# Editing an antibody against a bacterial ABM domain

The surface this antibody covered combined a helical face, a loop and an adjoining strand, with charged side chains set among hydrophobic ones. It belonged to a bacterial ABM domain-containing protein. All structures and outcomes described here are a model's predictions, and none was measured.

Target sequence: MTAYNVVRFRTKPGKEKAFIEAHEKTALNAAGFRKGALIKTGEGTFCFVGEWDDMDSLAAARSSMIGLLDTFRDTLEDLGGNLGVTDPVSGTVVAEVH

Starting antibody Fv: VH: QVQLQESGPGLVKPSETLSLTCTVSGFSISNPFIHWVRQAPGKGLEWLGVIFNGDYSKYNTPFTSRLTISVDTSKNQFSLKLSSVTAADTAVYYCAREVDYYFGHWGQGTLVTVSS VL: EIVLTQSPDFQSVTPKEKVTITCRASQSVGSTLHWYQQKPDQSPKLLIKHASTLASGIPSRFSGSGSGTDFTLTINSLEAEDAATYYCQQNLGLLSTFGQGTKLEIK

Here is the predicted structure of the unmutated complex.
């Protein structure tokens, strides 16, 4: 069953370019990864959306995703509220919209 | 802000099922990563399992046949059930929230004693 | 399974001394290694995240270092309130593990 992960970020002032470039330069070579996009949601705010074959593939890719995060962690602002630098959510598809 | 509180019976008889609830608050929009960790008296921390995205769970290998972690999102409650308990399951049980791959928030813990 | 081995298991220390606790992983965990402090009858408290980053509200006398398999927690000029048990944790995959713990007592 197809799965998605969605991760929200806030970049430090002046670090947007480095943050975007890190995503463009790094291939996520994880089994079951289909497609990802980094979308800009506001000034210094972003959302990564990834599509996966299933939750097992997404879960197994955790170390690869940490490896990618560590290449741009220094560009990220702490989100506050004891959230750290990422705000992730994931789940399985329950409906498709045409 | 984020708060976690474990609750459940403090005494469970051998061979029965240990059942605990973790009530959480301070979340506005995301499904949390909730872990269960236990600590036998005088011993170290033992990771039991994780639940996230509503219903996806992973368990520590020795517990895969006995452990169930679940969630009731309408009540912001996470549950732990451990079947066929013995005295070796006597421990303080914690729930904890993962943030950025570390456990940033812990409940107070609840002692469960397995005794006849 | 990734096994974390701490050293020492126990240390009796005098206030103002420098204390070093080590954690060795059975395989590389990158920087996904965290340190917790636990006082008697309390929940664990996060001290160091991602090997070397001090958690919010933690005194600067605490520091962490290392990557891969070898990690160190340092308390630079011990305070009496630092008497506790210290745990390292890896959380690289979904199968997290803790070190066995290091108990510090005040002499």
């Amino acid at each position: 069953m197809t799965a998605y992960n969605v991760v929200r970020f806030r970049t430090k002032p002046g670090k947007e370019k480095a943050f975007i470039e890190a995503h463009e330069k790094t291939a996520l070579n994880a089994a079951g990864f289909r497609k990802g996009a980094l979308i800009k949601t506001g000034e210094g705010t972003f959302c990564f959306v990834g599509e996966w074959d299933d939750m097992d593939s997404l879960a197994a890719a955790r170390s690869s995703m940490i490896g990618l995060l560590d290449t741009f962690r220094d560009t990220l602002e702490d989100l506050g509220g004891n959230l750290g630098v990422t705000d992730p959510v994931s789940g399985t598809v329950v409906a498709e919209v045409h | 802000q984020v708060q976690l509180q474990e609750s459940g019976p403090g005494l469970v008889k051998p061979s029965e099922t240990l059942s605990l609830t973790c009530t959480v608050s301070g979340f506005s929009i995301s499904n949390p990563f909730i872990h269960w960790v236990r600590q036998a008296p005088g011993k170290g921390l033992e990771w039991l399992g994780v639940i996230f995205n509503g219903d996806y769970s992973k368990y520590n290998t020795p517990f895969t046949s006995r452990l169930t972690i679940s969630v009731d999102t309408s009540k912001n409650q996470f549950s732990l059930k451990l079947s066929s308990v013995t005295a070796a399951d006597t421990a303080v049980y914690y729930c904890a929230r993962e943030v950025d791959y570390y456990f940033g928030h812990w409940g107070q813990g609840t002692l469960v004693t397995v005794s006849s | 399974e990734i096994v974390l081995t701490q050293s020492p298991d126990f240390q009796s220390v005098t206030p103002k001394e420098k204390v070093t606790i080590t954690c060795r992983a059975s395989q590389s965990v990158g920087s996904t290694l965290h340190w917790y402090q636990q006082k008697p009858d309390q929940s664990p408290k996060l001290l160091i995240k991602h090997a070397s980053t001090l958690a919010s509200g933690i005194p600067s006398r605490f520091s962490g270092s290392g990557s891969g398999t070898d990690f160190t927690l340092t308390i630079n000029s011990l305070e009496a309130e630092d008497a506790a048990t210290y745990y390292c944790q890896q959380n690289l995959g979904l199968l997290s593990t803790f070190g066995q713990g290091t108990k510090l007592e005040i002499k």

Numbering runs sequentially along each chain, and antibody residues are marked heavy or light. At the start, heavy CDR-H2 lay against target Met55, Asp56 and Ala59, CDR-H3 spanned target Arg62, Arg73 and the loop, and light CDR-L3 met the helical face around target Arg62. A script made each design by editing the best one so far, called the reference.

## Design 1

Light Thr32 to Phe gave a far poorer predicted binder. The threonine had only grazed target Ile66, and with phenylalanine the model could not place the antibody confidently. The ring may have needed more room than this spot offered.

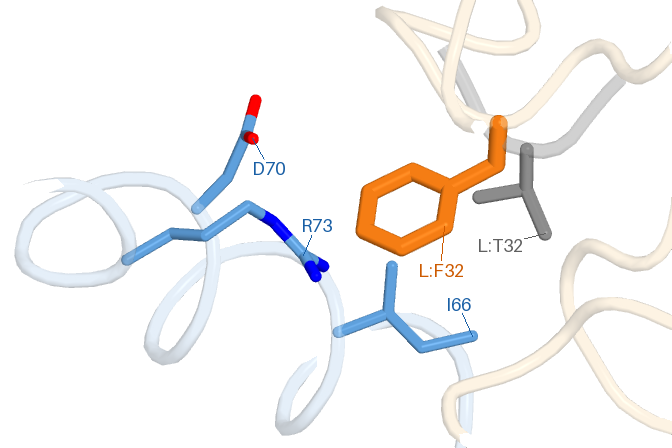
Light Thr32 to Phe near target Ile66, Asp70 and Arg73, with the old side chain gray, the new one orange and target residues blue. The close-ups each come from a single predicted structure, whose polar contacts are dashed; the description keeps to bonds found in a majority of the models.

## Design 2

With heavy Tyr56 to Arg, computed binding went up, and this design became the reference. Tyrosine had rested against target Met55, Asp56 and Ala59, hydrogen bonding to the aspartate. Arginine kept the methionine contact and formed a salt bridge with target Asp56, a charge pairing that plausibly explained the gain. Elsewhere, heavy Asn31 gained a hydrogen bond to the backbone of target Ser90, while heavy Phe52 lost its packing against target Met55.

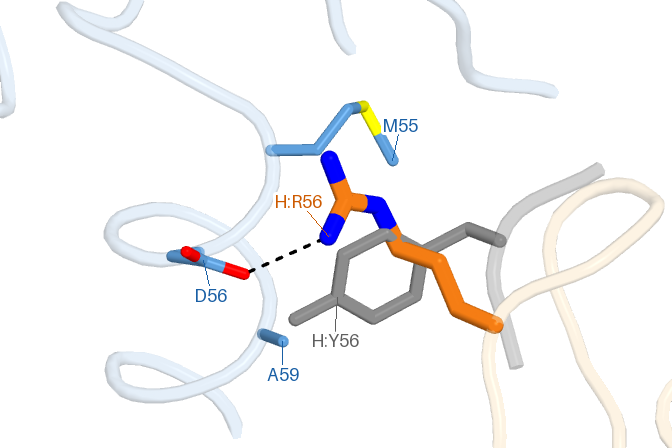
Heavy Tyr56 to Arg beside target Met55, Asp56 and Ala59.

## Design 3

Light Asn91 to Glu was computed to be highly unfavorable. The asparagine had hydrogen bonded to target Arg62 through its backbone, whereas the variant had no reliable placement. An acid near an arginine looks attractive, but a backbone contact says little about where the side chain points. Heavy Glu98 already paired with that arginine, so the added charge may have lacked a partner.

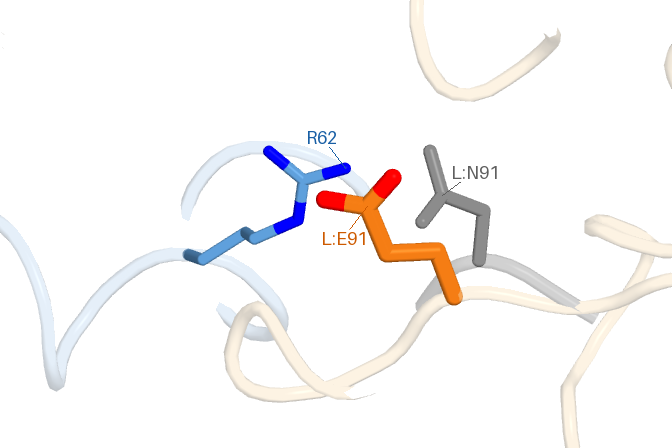
Light Asn91 to Glu near target Arg62, laid onto the earlier design's pose.

## Design 4

Light Leu94 to Pro was expected to hurt badly. Leucine had nestled against target Ala59 and Arg62, and no trustworthy complex emerged with proline. Proline has less reach and restricts the backbone, either of which could have disturbed the fit of CDR-L3.

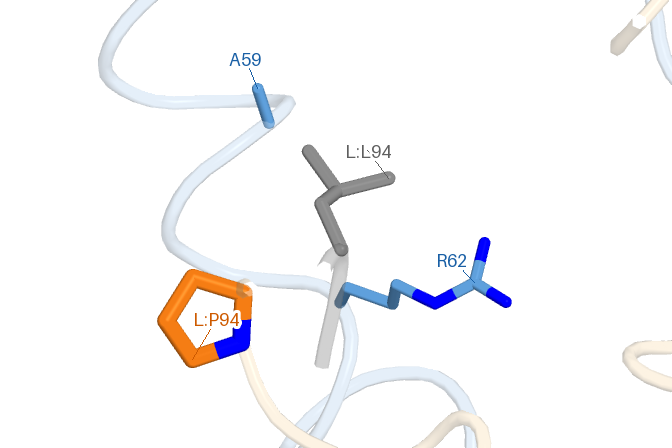
Light Leu94 to Pro, overlaid on the earlier design's pose beside target Ala59 and Arg62.

## Design 5

Heavy Phe52 to Tyr, heavy Arg56 to Tyr and heavy Tyr102 to Thr together sent computed binding sharply down. Heavy Tyr52 made only glancing contacts, heavy Tyr56 exchanged the salt bridge for its original packing and hydrogen bond, and heavy Thr102 lost a faint touch on target Gly84. Light Leu92 also lost its backbone bond to target Arg62, and the bond to the target Ser90 backbone passed from heavy Asn31 to heavy Asn53. No single edit could be blamed.

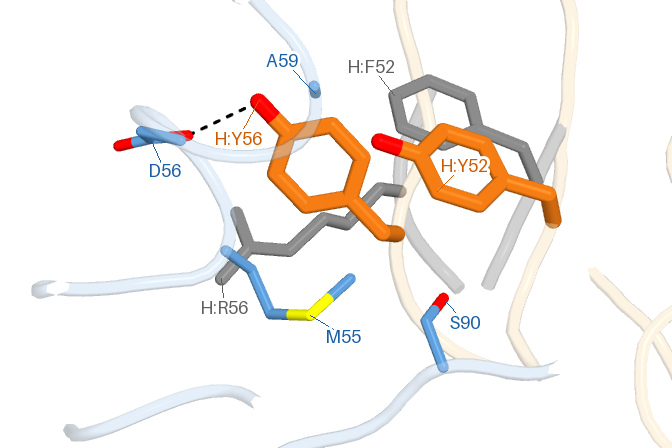
Heavy Arg56 to Tyr and heavy Phe52 to Tyr with target Met55, Asp56, Ala59 and Ser90.

## Design 6

Heavy Arg97 to Tyr left computed binding about level, so the reference stayed. Arginine had hydrogen bonded to the backbone of target Asn82, a residue the tyrosine merely brushed. Heavy Val99 now packed against that asparagine, perhaps offsetting the loss.

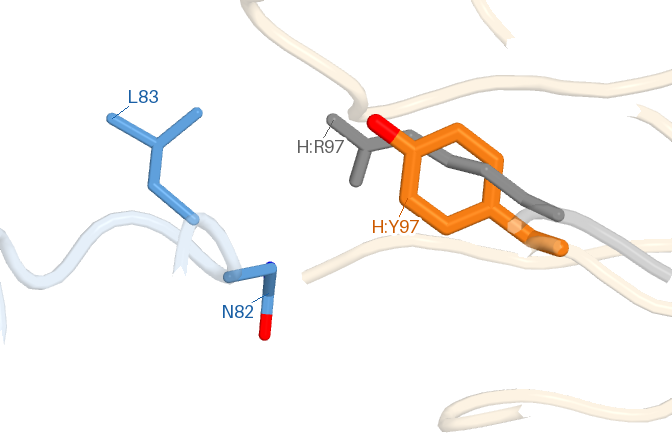
Heavy Arg97 to Tyr beside target Asn82 and Leu83.

## Design 7

Light Leu94 to Val produced a much poorer predicted binder. Leucine's contacts with target Ala59 and Arg62 gave way to an uncertain binding arrangement. Valine is also hydrophobic, but it is shorter and branches closer to the backbone, which suggested that reach and shape mattered here.

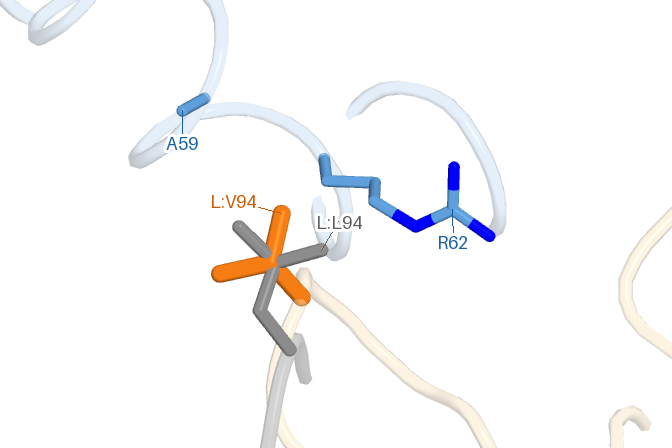
Light Leu94 to Val with target Ala59 and Arg62.

## Design 8

Heavy Phe103 to Ile was computed to be favorable and joined heavy Arg56 in the reference. Neither side chain touched the target consistently, so the contacts did not explain the gain. An effect on how CDR-H3 sat within the antibody was one possibility.

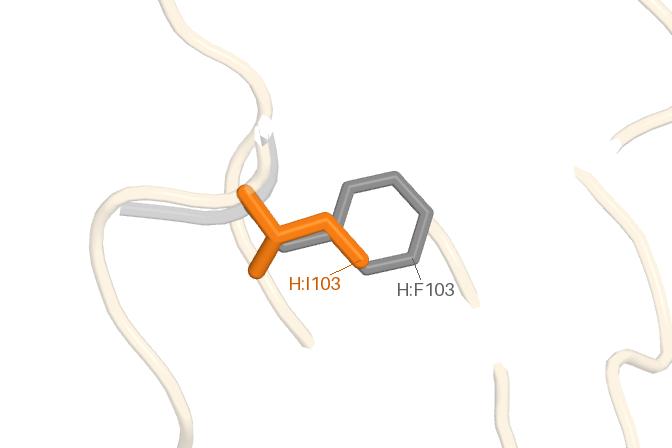
Heavy Phe103 to Ile, with no target residue close enough to draw.

## Design 9

Heavy Arg97 to Glu was expected to make little difference and was not kept. The bond to the target Asn82 backbone disappeared, as did one between heavy Asn31 and target Ser90. In possible compensation, heavy Asp100 settled against target Gly84 and hydrogen bonded to the backbone of target Val85.

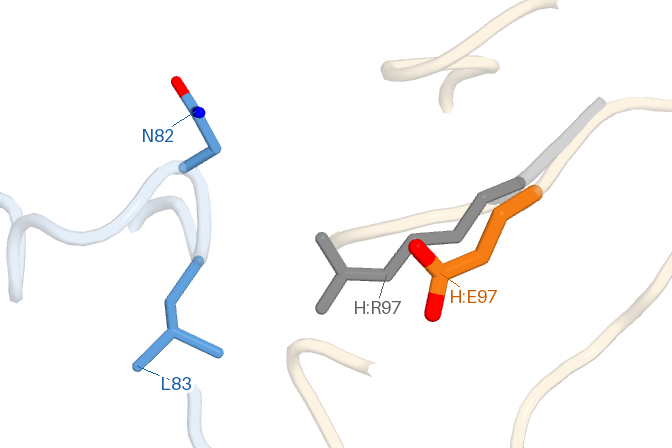
Heavy Arg97 to Glu near target Asn82 and Leu83.

## Design 10

After heavy Gly54 to Glu, computed binding hardly moved, and the reference stood. Glycine had made no lasting contact, whereas glutamate lay against target Met55, Gly91 and Thr92 and hydrogen bonded to that threonine's backbone and side chain. Heavy Asn31, however, lost its bond to the target Ser90 backbone. That loss, or the cost of drawing a charge out of water, may have cancelled the new contacts.

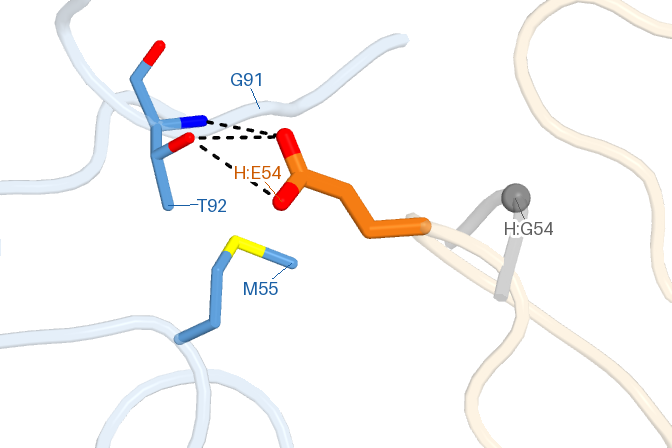
Heavy Gly54 to Glu with target Met55, Gly91 and Thr92.

## Design 11

Heavy Asp100 to Arg was expected to hurt severely. Aspartate had formed a salt bridge with target Arg73, and the variant could not be positioned with confidence. Reversing the charge probably turned attraction into repulsion while adding bulk.

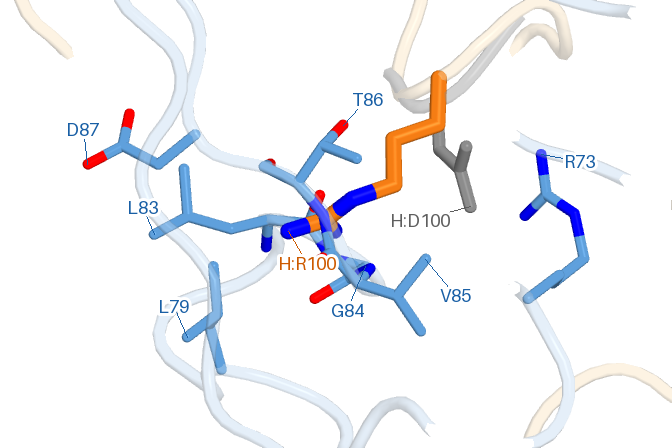
Heavy Asp100 to Arg, laid onto the earlier design's pose near target Arg73, Leu79 and Leu83 through Asp87.

## Design 12

Light Leu94 to Tyr made a poorer predicted binder. Tyrosine preserved the packing against target Ala59 and Arg62 and added a hydrogen bond to the alanine's backbone, so local contacts did not explain the decline. A lost bond between heavy Asn31 and target Ser90 hinted at a cost elsewhere.

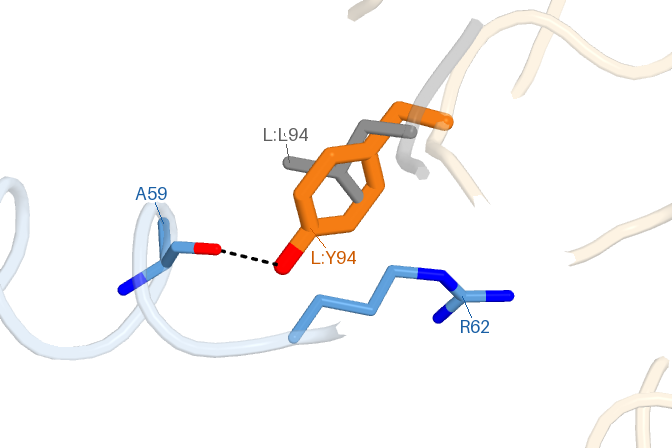
Light Leu94 to Tyr beside target Ala59 and Arg62.

## Design 13

With light Ser31 to Asp, computed binding went down steeply. Serine had just reached target Asp70, and the model found no dependable fit for the variant. Repulsion between neighboring acids was a likely cause.

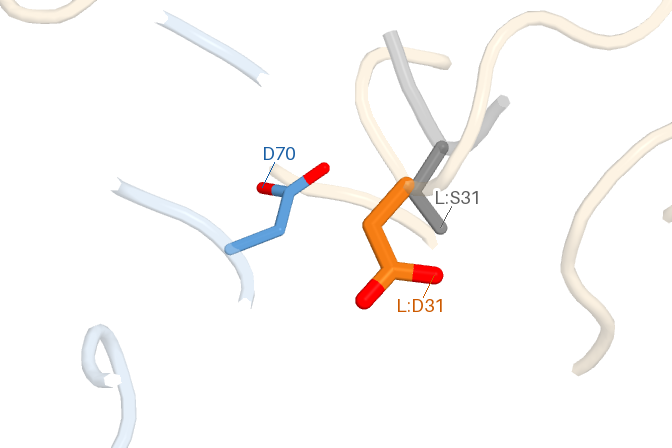
Light Ser31 to Asp near target Asp70.

## Design 14

Heavy Arg56 to Tyr, light Asn91 to Gly and light Leu92 to Tyr yielded a better predicted binder, and all three entered the reference. Heavy Tyr56 gave up the salt bridge but again covered target Met55, Asp56 and Ala59 and hydrogen bonded to the aspartate. Nearby, heavy Phe52 packed against target Met55, and heavy Asn53 against target Ser90.

Light Gly91 kept the backbone bond to target Arg62, which needed no side chain. Light Tyr92 lost that position's backbone bond to the arginine but still lay over target Ser63 and Ile66. Since arginine had beaten tyrosine at heavy 56 in design 2, the light edits may have supplied the gain, though neither was tried alone.

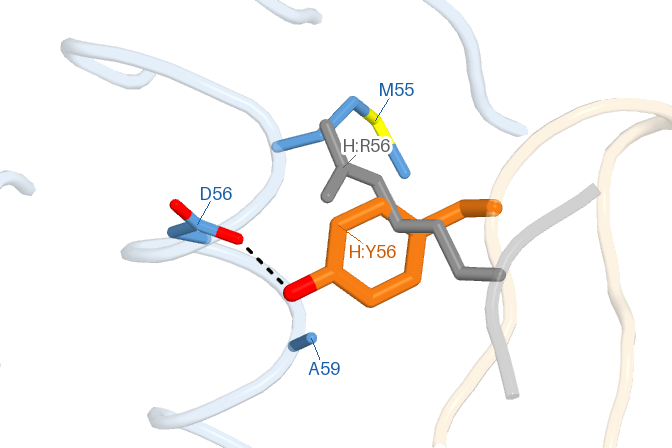
Heavy Arg56 to Tyr with target Met55, Asp56 and Ala59.

## Design 15

Heavy Phe33 to His was computed to be roughly neutral and was left behind. A marginal contact with target Arg62 became an equally marginal one with target Pro88. Heavy Phe52 stopped packing against target Met55 and Ala59, and heavy Asn53 against target Ser90, suggesting that those contacts were dispensable.

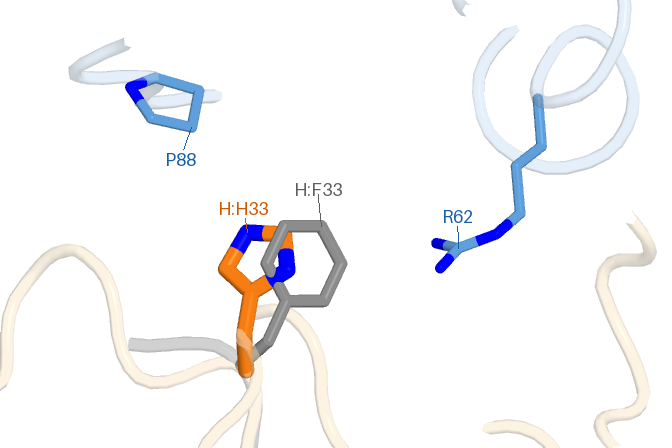
Heavy Phe33 to His near target Arg62 and Pro88.

## Design 16

Heavy Ser30 to Thr, heavy Gly104 to Leu and light Gly93 to Thr gave a comparable predicted binder, leaving the reference unchanged. Heavy Thr30 lost a faint contact with target Val89, and heavy Leu104 replaced heavy Val2 against target Asn82. Light Thr93 only skimmed target Arg62, where glycine had made a backbone bond. Packing also lapsed between heavy Asn53 and target Ser90, and between light Leu94 and target Ala59. Gains and losses may have balanced.

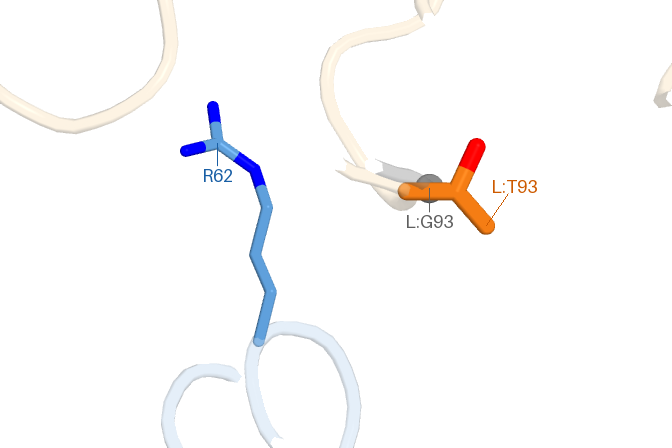
Light Gly93 to Thr beside target Arg62.

## Design 17

Heavy Phe52 to Leu, heavy Lys58 to Val and light Gly30 to Leu were together expected to help, and formed the new reference. Phenylalanine had packed against target Met55 and Ala59, but heavy Leu52 only grazed the alanine. Heavy Val58 dropped a slight contact with target Asp56, while light Leu30 newly brushed target Ile66, Gly67 and Asp70.

Elsewhere, heavy Asn31 and Phe33 closed onto target Pro88, as heavy Asn53 lost its packing against target Ser90 and light Leu94 against target Arg62. The benefit may have come from this resettling, but it could not be assigned to one edit.

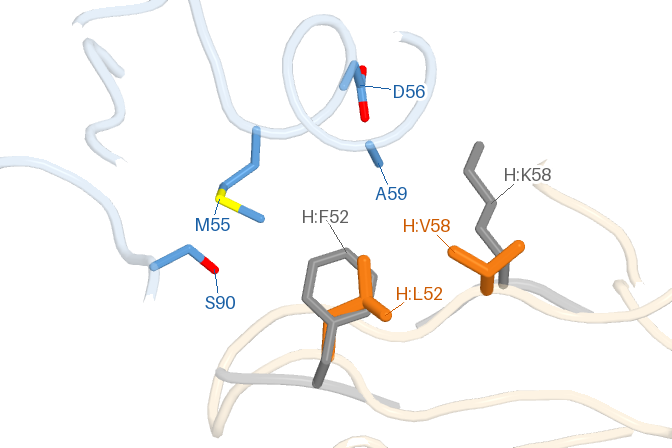
Heavy Phe52 to Leu and heavy Lys58 to Val with target Met55, Asp56, Ala59 and Ser90.

## Design 18

Light Leu94 to Phe left computed binding essentially unchanged and was not adopted. Leucine had rested on target Ala59, whereas the ring rested on target Ala60, and light His50 lost its hydrogen bond to target Arg73. One hydrophobic contact apparently stood in for another.

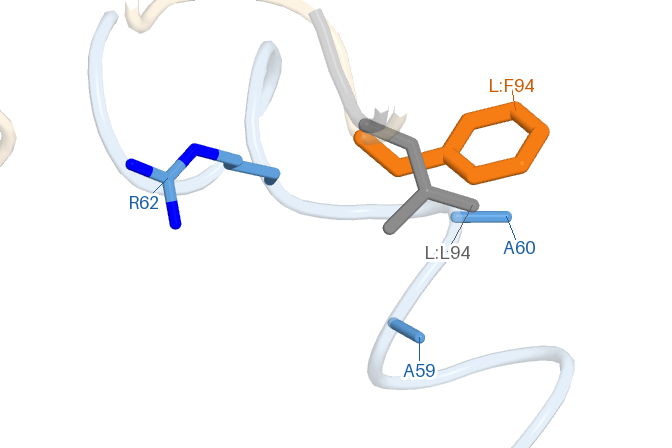
Light Leu94 to Phe near target Ala59, Ala60 and Arg62.

## The final design

Design 17 was the best overall, a far better predicted binder than the start, with a confidently modelled interface. It carried heavy Phe52 to Leu, Lys58 to Val and Phe103 to Ile, plus light Gly30 to Leu, Asn91 to Gly and Leu92 to Tyr. Heavy position 56 had returned to tyrosine.

Final sequences: VH: QVQLQESGPGLVKPSETLSLTCTVSGFSISNPFIHWVRQAPGKGLEWLGVILNGDYSVYNTPFTSRLTISVDTSKNQFSLKLSSVTAADTAVYYCAREVDYYIGHWGQGTLVTVSS VL: EIVLTQSPDFQSVTPKEKVTITCRASQSVLSTLHWYQQKPDQSPKLLIKHASTLASGIPSRFSGSGSGTDFTLTINSLEAEDAATYYCQQGYGLLSTFGQGTKLEIK

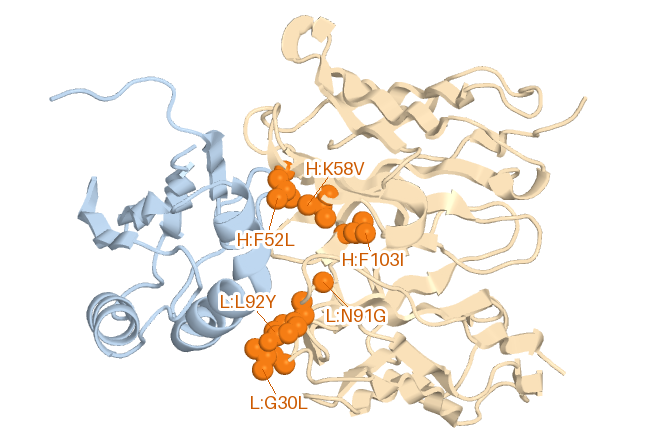
The whole final complex, with the target pale blue, the antibody pale orange and side chains that differ from the start as orange spheres.

## What this target wants

The predictions favored acids facing the target's arginines: heavy Glu98 at target Arg62 and heavy Asp100 at target Arg73, although only the latter pair was probed. Around them, heavy Tyr101 and light Tyr92 laid rings on the helical face, light His50 met target Arg73, and light Gly91 offered its backbone to target Arg62. Heavy Asn31 and Asn53 supplied hydrogen bonds to the strand, while heavy Val99 and His105 packed against the loop.

Heavy 56 suited a side chain able both to cover target Met55 and to bond with target Asp56, with arginine ahead in the only direct comparison. Light 94 favored a sizeable nonpolar residue, leucine or, in the final setting, phenylalanine. Away from the contacts, isoleucine was preferred to phenylalanine at heavy 103.

The predictions argued against arginine at heavy 100, acids at light 31 or 91, a bulky ring at light 32, and proline, valine or, less severely, tyrosine at light 94. They favored preserving charge matching and fit along the helical face, and extra contacts alone did not reliably raise computed binding.